Reshaping a minibinder for RNA polymerase subunit sigma-24

The surface covered by the binder ran across several helices of sigma-24, an RNA polymerase subunit from Chloroflexota. It took in an aromatic patch, a neighbouring row of acidic side chains and a long loop. All structures here were generated by a model, and every binding effect was predicted from them rather than measured.

The target sequence: MSDDPVQRRDLILLDQARAGDLNAFNDLVLCYQDLLYALVVRMVPDRDQASDAVQEAFFSAYRNMGSFRGGSVRSWLSRIAINAAMDAQRLRKRRPADPYPELEDDSWQPPATDADDPVTTSLRSERHRALNDALARITDDQRAAIVLFDVEGYDYAEIAQLTGVSLGTVKSRIHRGRLALRDRLADRMDLFRE

The starting binder, 94 residues in three helices: SEDEEFEKKFSELKKALKEFKKRYKEALKGEVSKEELEEFLEILEKLQEGLKELSNKVFNSPIPFSPEGQKKFERVKKLLRLVRILKDDVEERL

Predicted complex (target, then binder):
């Protein structure tokens, strides 16, 4: 196995947590909460929602400790946090076909609105406005794929496994996201001066 | 006790959210003014703040991942999800 002291520490803590030592899992939280927050906030720019997603990721990791099969605990936690971030974005977009289970009371949700207009942002400079407008038009799925591929360095197959979609869908999201960004900036390229 | 304080606060927030849903549903039957929508958003922000405070208390407790801690977290998470859906809906109408 690895002689890396950090990986060995993490595996010991995870084994202790599996045996019922809740303090061992808290130690993993202390080791990784800042790293997971930094990862999630790149995908979910709302800082409050990013913090909530990190908390959800640790509770999910605890419930799913039995699914860990070895290797890097850091990578395993990162995958759970990515999934929590994606779930947070799906909740924002949407009204699930099934209402939330059961508050003890009425499960009513408001009907969907047709508020699909492009968002116009008030930015101080035309360059920031053009970039933010283009980023706002990239779907959350495209943004997540671009962040995972171009920023975090995951390959297509890893992203497909992480996101639960086909390899072709990952490639399409990255390609369309890059094209959408480029197309939305095409008539303003003078602002960016490569 | 800490558990009694949690349950009291959770019950107060759940009741307030339930009453908000009834009020909002009734308001949507007619035309809702911008001023009413701004008031609704303010109420939802206070509910969200209270629910996040409860979530943080569970997460920062001595044994957050105990069976009791996990149940508390899931209960708060369900209400937070509803508040976020309602906030998004109010914001879309503004």
């Amino acid at each position: 196995m690895s002689d890396d002291p950090v990986q060995r520490r993490d595996l010991i803590l995870l084994d202790q947590a599996r045996a019922g030592d809740l303090n061992a899992f808290n130690d993993l939280v202390l080791c990784y909460q800042d790293l997971l927050y930094a990862l999630v906030v790149r995908m979910v720019p709302d800082r409050d929602q990013a913090s909530d997603a990190v908390q959800e990721a640790f509770f999910s990791a605890y419930r799913n400790m039995g699914s860990f099969r070895g290797g890097s605990v850091r990578s395993w936690l990162s995958r759970i946090a990515i999934n929590a971030a994606m779930d947070a974005q799906r909740l924002r977009k949407r009204r699930p076909a099934d209402p939330y289970p059961e508050l003890e009371d009425d499960s009513w949700q408001p009907p969907a609105t047709d508020a699909d207009d492009p968002v116009t942002t008030s930015l101080r400079s035309e360059r920031h406005r053009a970039l933010n407008d283009a980023l706002a038009r990239i779907t959350d799925d495209q943004r997540a794929a671009i962040v995972l591929f171009d920023v975090e360095g995951y390959d297509y197959a890893e992203i497909a496994q992480l996101t639960g979609v086909s390899l072709g869908t990952v490639k399409s999201r990255i390609h369309r996201g890059r094209l959408a960004l480029r197309d939305r900036l095409a008539d303003r390229m003078d602002l960016f001066r490569e | 006790s800490e558990d009694e304080e949690f349950e009291k606060k959770f019950s107060e927030l759940k009741k307030a959210l339930k009453e908000f849903k009834k009020r909002y549903k009734e308001a949507l039957k007619g035309e809702v003014s911008k001023e009413e929508l701004e008031e609704f958003l303010e109420i939802l922000e206070k509910l969200q703040e209270g629910l996040k405070e409860l979530s943080n208390k569970v997460f920062n407790s001595p044994i957050p991942f105990s069976p009791e801690g996990q149940k508390k977290f899931e209960r708060v998470k369900k209400l937070l999800r509803l508040v976020r859906i309602l906030k998004d809906d109010v914001e879309e109408r503004l």

Each step made swaps in the best binder so far, which I call the reference.

Step one changed phenylalanine 59 to arginine and glutamate 92 to proline, and the predicted hold on the target became far looser. In the binder's second helix, Phe59 had nestled against the target's Val29, Gln55, Phe58 and its own Phe59, while binder Glu92 had hydrogen-bonded to target Thr113. No reliable complex emerged. A charge in a greasy patch or a proline in a helix could each have been responsible.

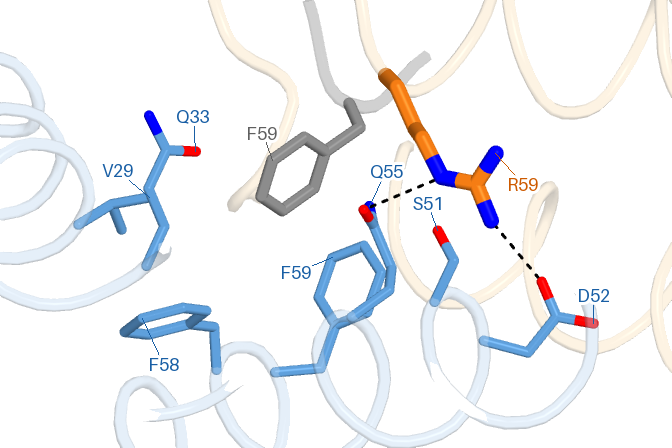
Phenylalanine 59 to arginine, with the old side chain gray, the new one orange and target residues, including Val29, Phe58 and Phe59, blue. In every panel, a dashed line is a polar contact in that particular model; the text goes by what most predictions agree on, which may be fewer bonds.

Step two swapped lysine 77 to glutamate, arginine 81 to proline and arginine 93 to serine; the computed verdict was weaker binding. These third-helix residues had met target Glu56, Leu91 and Thr113, respectively, and the variant could not be placed with confidence. Glutamate probably turned a salt bridge into repulsion, and proline may have distorted the helix.

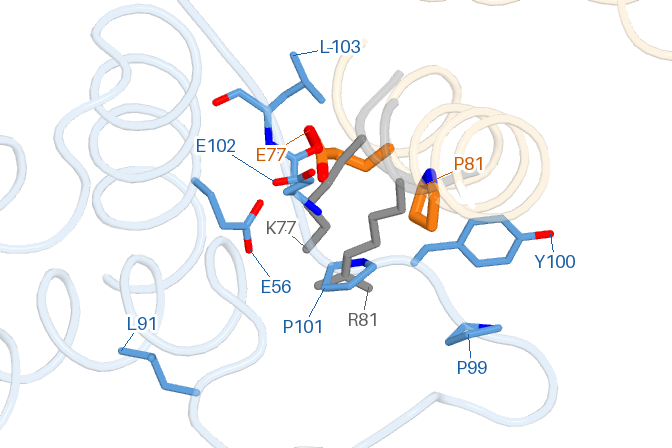
Arginine 81 to proline and lysine 77 to glutamate, near target Leu91 and Glu56.

With leucine 28 to valine in place at step three, the modelled hold stayed about the same, so the reference stood. The leucine, in the binder's first helix, had leaned on target Trp108. The binder shifted and valine only grazed target Tyr100, suggesting that the original contact was dispensable.

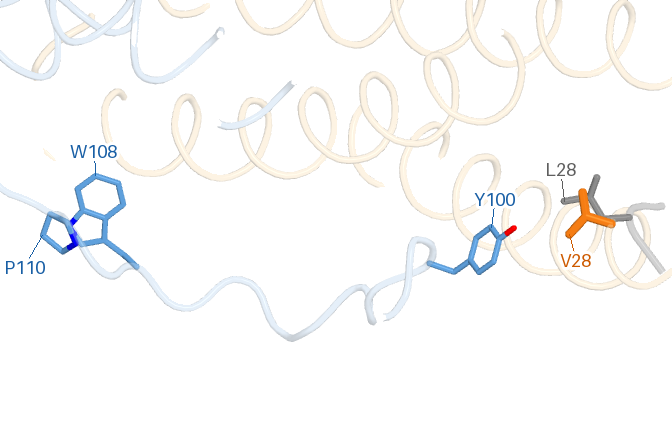
Leucine 28 to valine, with target Tyr100, Trp108 and Pro110.

The expected effect of step four, phenylalanine 65 to methionine, was weaker binding. From a binder loop, the ring had reached target Phe25, Asn26, Val29, Phe58, Phe59 and Tyr62. Methionine gave no dependable arrangement. Since it too is hydrophobic, I inferred that this patch preferred a broad, rigid ring.

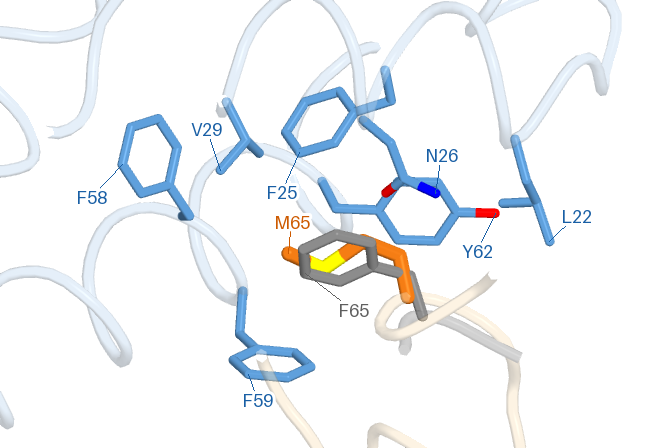
Phenylalanine 65 to methionine, among target Phe25, Phe58, Phe59 and Tyr62.

At step five, the prediction was that lysine 52 to arginine strengthened binding greatly. The lysine, in the binder's second helix, had formed a salt bridge with target Asp48. As the binder shifted, arginine bridged both Asp48 and Asp52 of the target, probably because its wide guanidinium group could span carboxylates a helical turn apart. This became the reference.

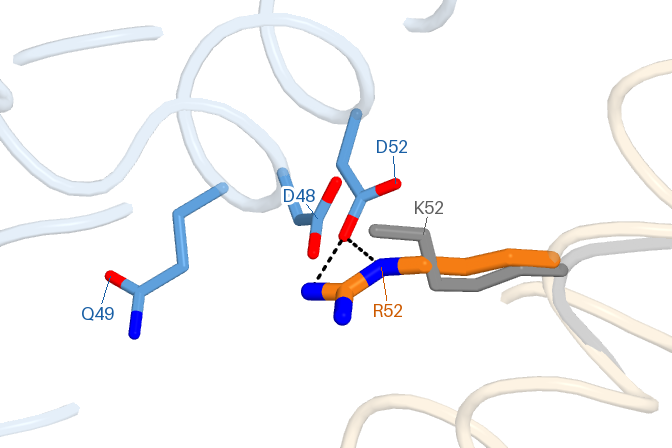
Lysine 52 to arginine, facing target Asp48, Gln49 and Asp52.

Step six changed lysine 21 to glutamate and serine 55 to lysine, and the computed hold was looser. Binder position 21 lost its hydrogen bond to the backbone of target Trp108 and found no lasting partner. Binder position 55 traded a hydrogen bond to target Gln55 for a salt bridge to Asp52. Perhaps glutamate suited the target's acidic loop poorly, or the lysine competed with binder Arg52.

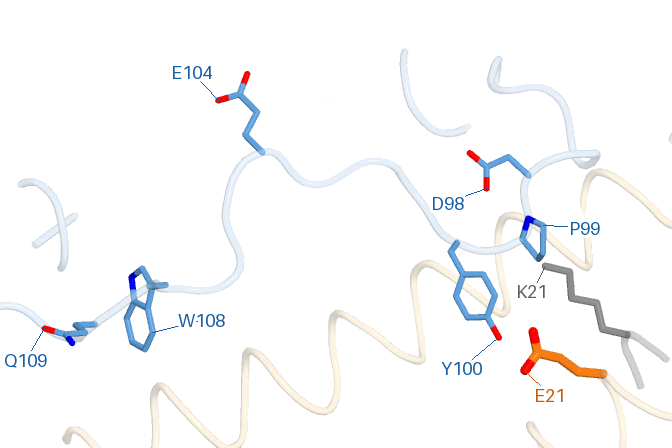
Lysine 21 to glutamate, with target Asp98, Tyr100, Glu104 and Trp108.

Step seven swapped proline 64 to valine, leucine 79 to arginine and arginine 81 to histidine; predicted binding fell far below the reference. Binder Arg79 gained a salt bridge to target Asp106, and binder His81 still met target Leu91. But the binder moved, and its loop position 64 left target Asn26 for Phe59. Losing proline's rigidity may have outweighed the new bridge.

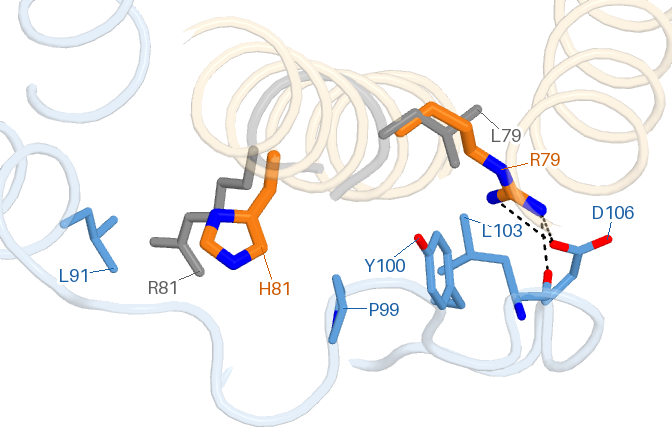
Leucine 79 to arginine and arginine 81 to histidine, with target Leu91, Leu103 and Asp106.

Once step eight introduced lysine 18 to tryptophan, leucine 28 to tyrosine and valine 58 to proline, the modelled hold loosened sharply. The old residues had touched target Leu103, Trp108 and, faintly, Phe59, and no trustworthy placement followed. I suspected the proline, a helix breaker right beside binder Phe59, though it was never tested alone.

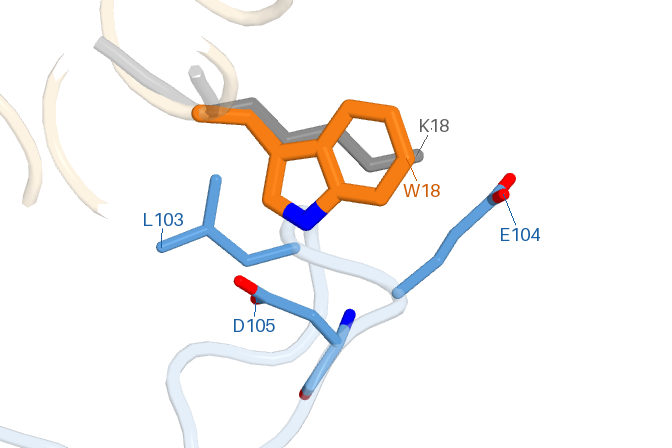
Lysine 18 to tryptophan, beside target Leu103, Glu104 and Asp105.

The expected effect of step nine, lysine 21 to leucine and arginine 84 to tyrosine, was stronger binding. The binder repositioned, and its residue 21 exchanged the backbone hydrogen bond at target Trp108 for hydrophobic contact with Tyr100. Where binder Arg84 had merely brushed target Leu91, tyrosine lay against target Gln49 and hydrogen-bonded to Asp52. Either swap might have supplied the gain, and both entered the reference.

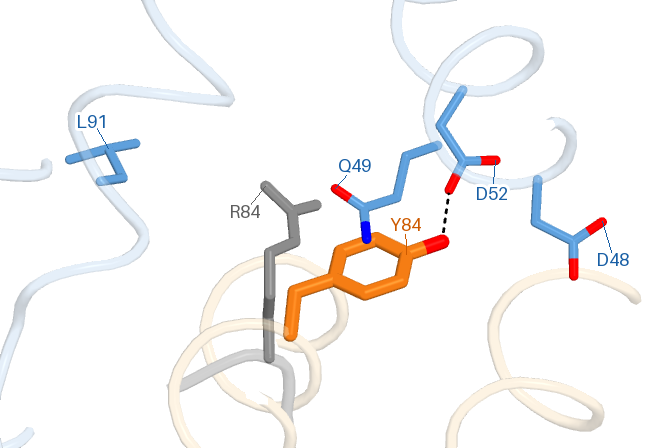
Arginine 84 to tyrosine, with target Gln49, Asp52 and Leu91.

At step ten, the prediction was that glutamine 70 to isoleucine and lysine 77 to arginine weakened binding. In the binder's third helix, position 70 moved from target Phe59 to Tyr62, while position 77 kept its salt bridge to target Glu56 and also reached Phe59. Binder Ile63 and Phe73 lost touch with target Leu22 and Glu56, respectively, so disturbed packing nearby may have been the cost.

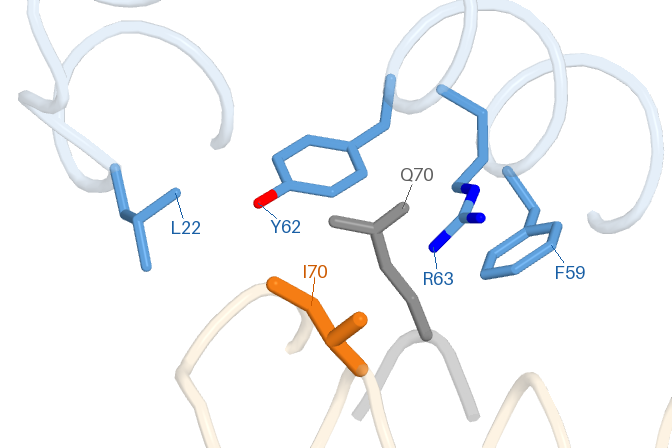
Glutamine 70 to isoleucine, near target Phe59, Tyr62 and Arg63.

Step eleven changed serine 55 to asparagine and isoleucine 85 to glutamine, leaving the predicted hold neither tighter nor looser. Binder position 55 lost its hydrogen bond to target Gln55. Binder Ile85 had rested on target Leu91, Arg92 and Arg94, and glutamine added hydrogen bonds to the backbone there. Gain and loss may have cancelled, and neither swap was kept.

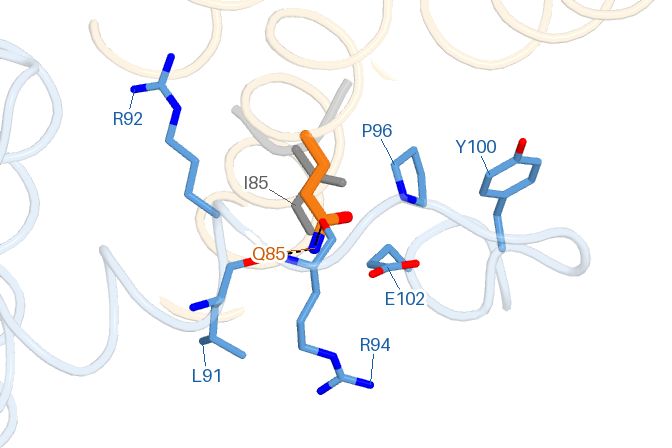
Isoleucine 85 to glutamine, with target Leu91, Arg92, Arg94 and Pro96.

Step twelve swapped leucine 28 to lysine, lysine 34 to arginine and glutamine 48 to lysine; the computed verdict was improved binding. Binder position 28 let go of target Pro96, and binder position 34 had no stable partner before or after. Binder Lys48 replaced a hydrogen bond to target Asp48 with a salt bridge, while binder Lys25 and Arg81 gained bridges to target Asp98 and Asp87. Extra positive charge plausibly suited this acidic surface, although no swap was isolated. All three joined the reference.

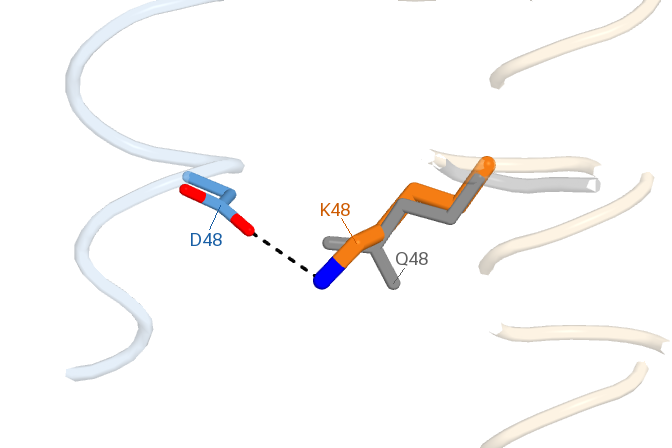
Glutamine 48 to lysine, opposite target Asp48.

With phenylalanine 59 to leucine and tyrosine 84 to phenylalanine present at step thirteen, the modelled hold slackened greatly. No convincing complex remained to inspect. The binder had lost both a ring from the aromatic patch and the hydroxyl that could hydrogen-bond to target Asp52 and the Gln49 backbone. Either loss might have mattered.

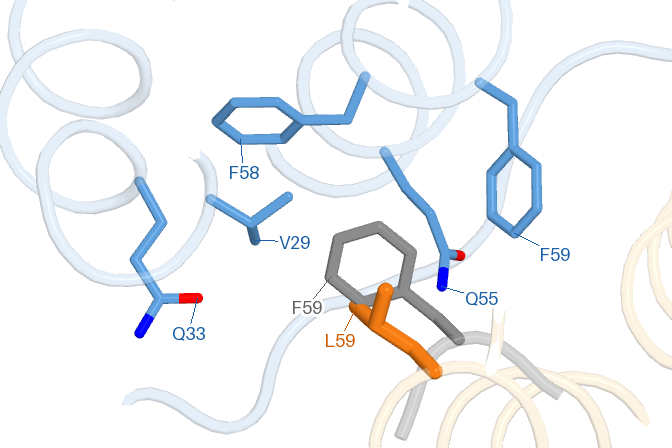
Phenylalanine 59 to leucine, among target Val29, Gln55, Phe58 and Phe59.

Step fourteen, lysine 25 to histidine and glutamate 92 to tryptophan, was expected to make binding neither stronger nor weaker. Salt bridges to target Asp98 and Arg95 gave way to histidine resting on target Tyr100 and tryptophan skimming Arg95. Those outlying bridges therefore seemed replaceable, and the reference stayed.

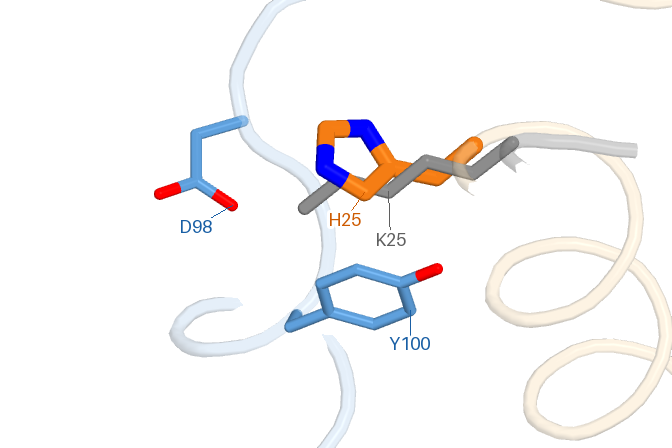
Lysine 25 to histidine, with target Asp98 and Tyr100.

At step fifteen, the prediction was that phenylalanine 59 to serine and arginine 81 to tyrosine weakened binding severely. Serine scarcely reached target Gln55 and Phe59, presumably leaving a hollow where the ring had been. Binder Tyr81 stayed against target Leu91 but lacked arginine's salt bridge to Asp87.

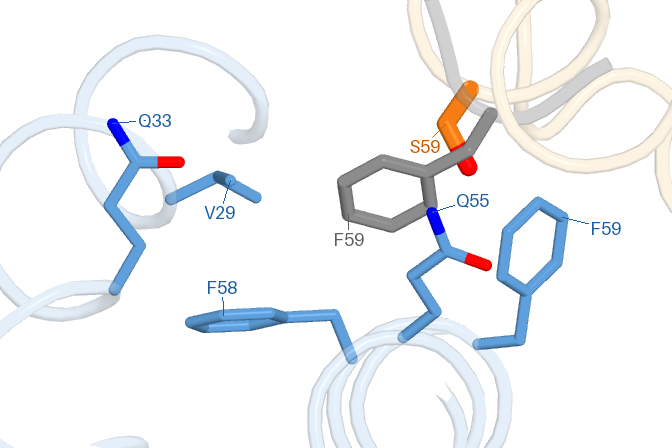
Phenylalanine 59 to serine, with target Val29, Gln55, Phe58 and Phe59.

Step sixteen changed proline 64 to leucine, phenylalanine 73 to tryptophan and lysine 78 to threonine, and the computed hold was far looser. Binder Trp73 kept the old ring's partners, target Gln55, Glu56 and Phe59. Binder position 78 left target Glu102 and the Ser107 backbone for Trp108. Meanwhile, binder loop residues 62 to 64 lost their contacts with target Leu22 and Asn26, again suggesting that the proline had held that loop in shape.

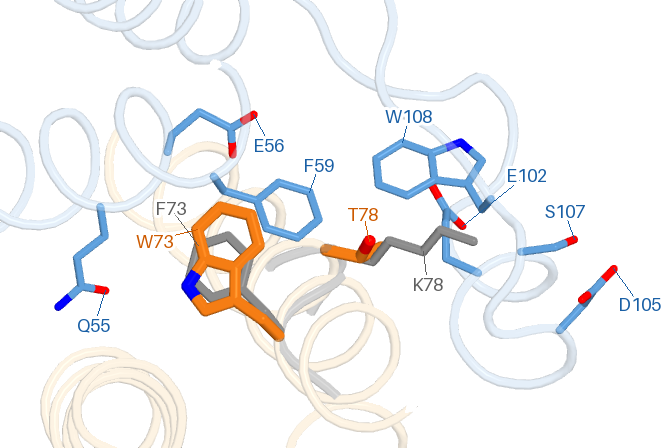
Phenylalanine 73 to tryptophan and lysine 78 to threonine, with target Glu56, Phe59, Glu102 and Trp108.

The best design was therefore the reference from step twelve, with a confidently modelled interface and far stronger predicted binding than the start. It carried lysine 21 to leucine, leucine 28 to lysine, lysine 34 to arginine, glutamine 48 to lysine, lysine 52 to arginine and arginine 84 to tyrosine.

Its sequence: SEDEEFEKKFSELKKALKEFLKRYKEAKKGEVSREELEEFLEILEKLKEGLRELSNKVFNSPIPFSPEGQKKFERVKKLLRLVYILKDDVEERL

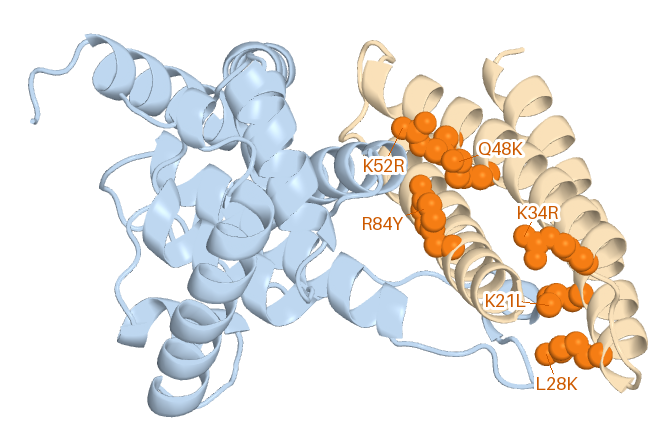
The final complex, with the target pale blue, the binder pale orange and side chains that differ from the start as orange spheres.

So what did this target want? Against its aromatic patch, the predictions favored phenylalanine at binder positions 59 and 65, with proline at 64. Only position 65 was tested alone, but every design that replaced either of the others fared far worse. Opposite target Asp48 and Asp52, they favored positive charge, most clearly arginine at binder position 52 and more tentatively lysine at 48. They also favored, as a pair, a hydrophobic leucine at binder position 21 against target Tyr100 and a hydrogen-bonding tyrosine at binder position 84 beside target Asp52.

On the evidence of combined swaps, the predictions favored keeping binder Lys77 and Arg81 facing target Glu56 and Asp87. They argued against new prolines within helices, acidic side chains facing acidic surface, and smaller or charged replacements for the central rings.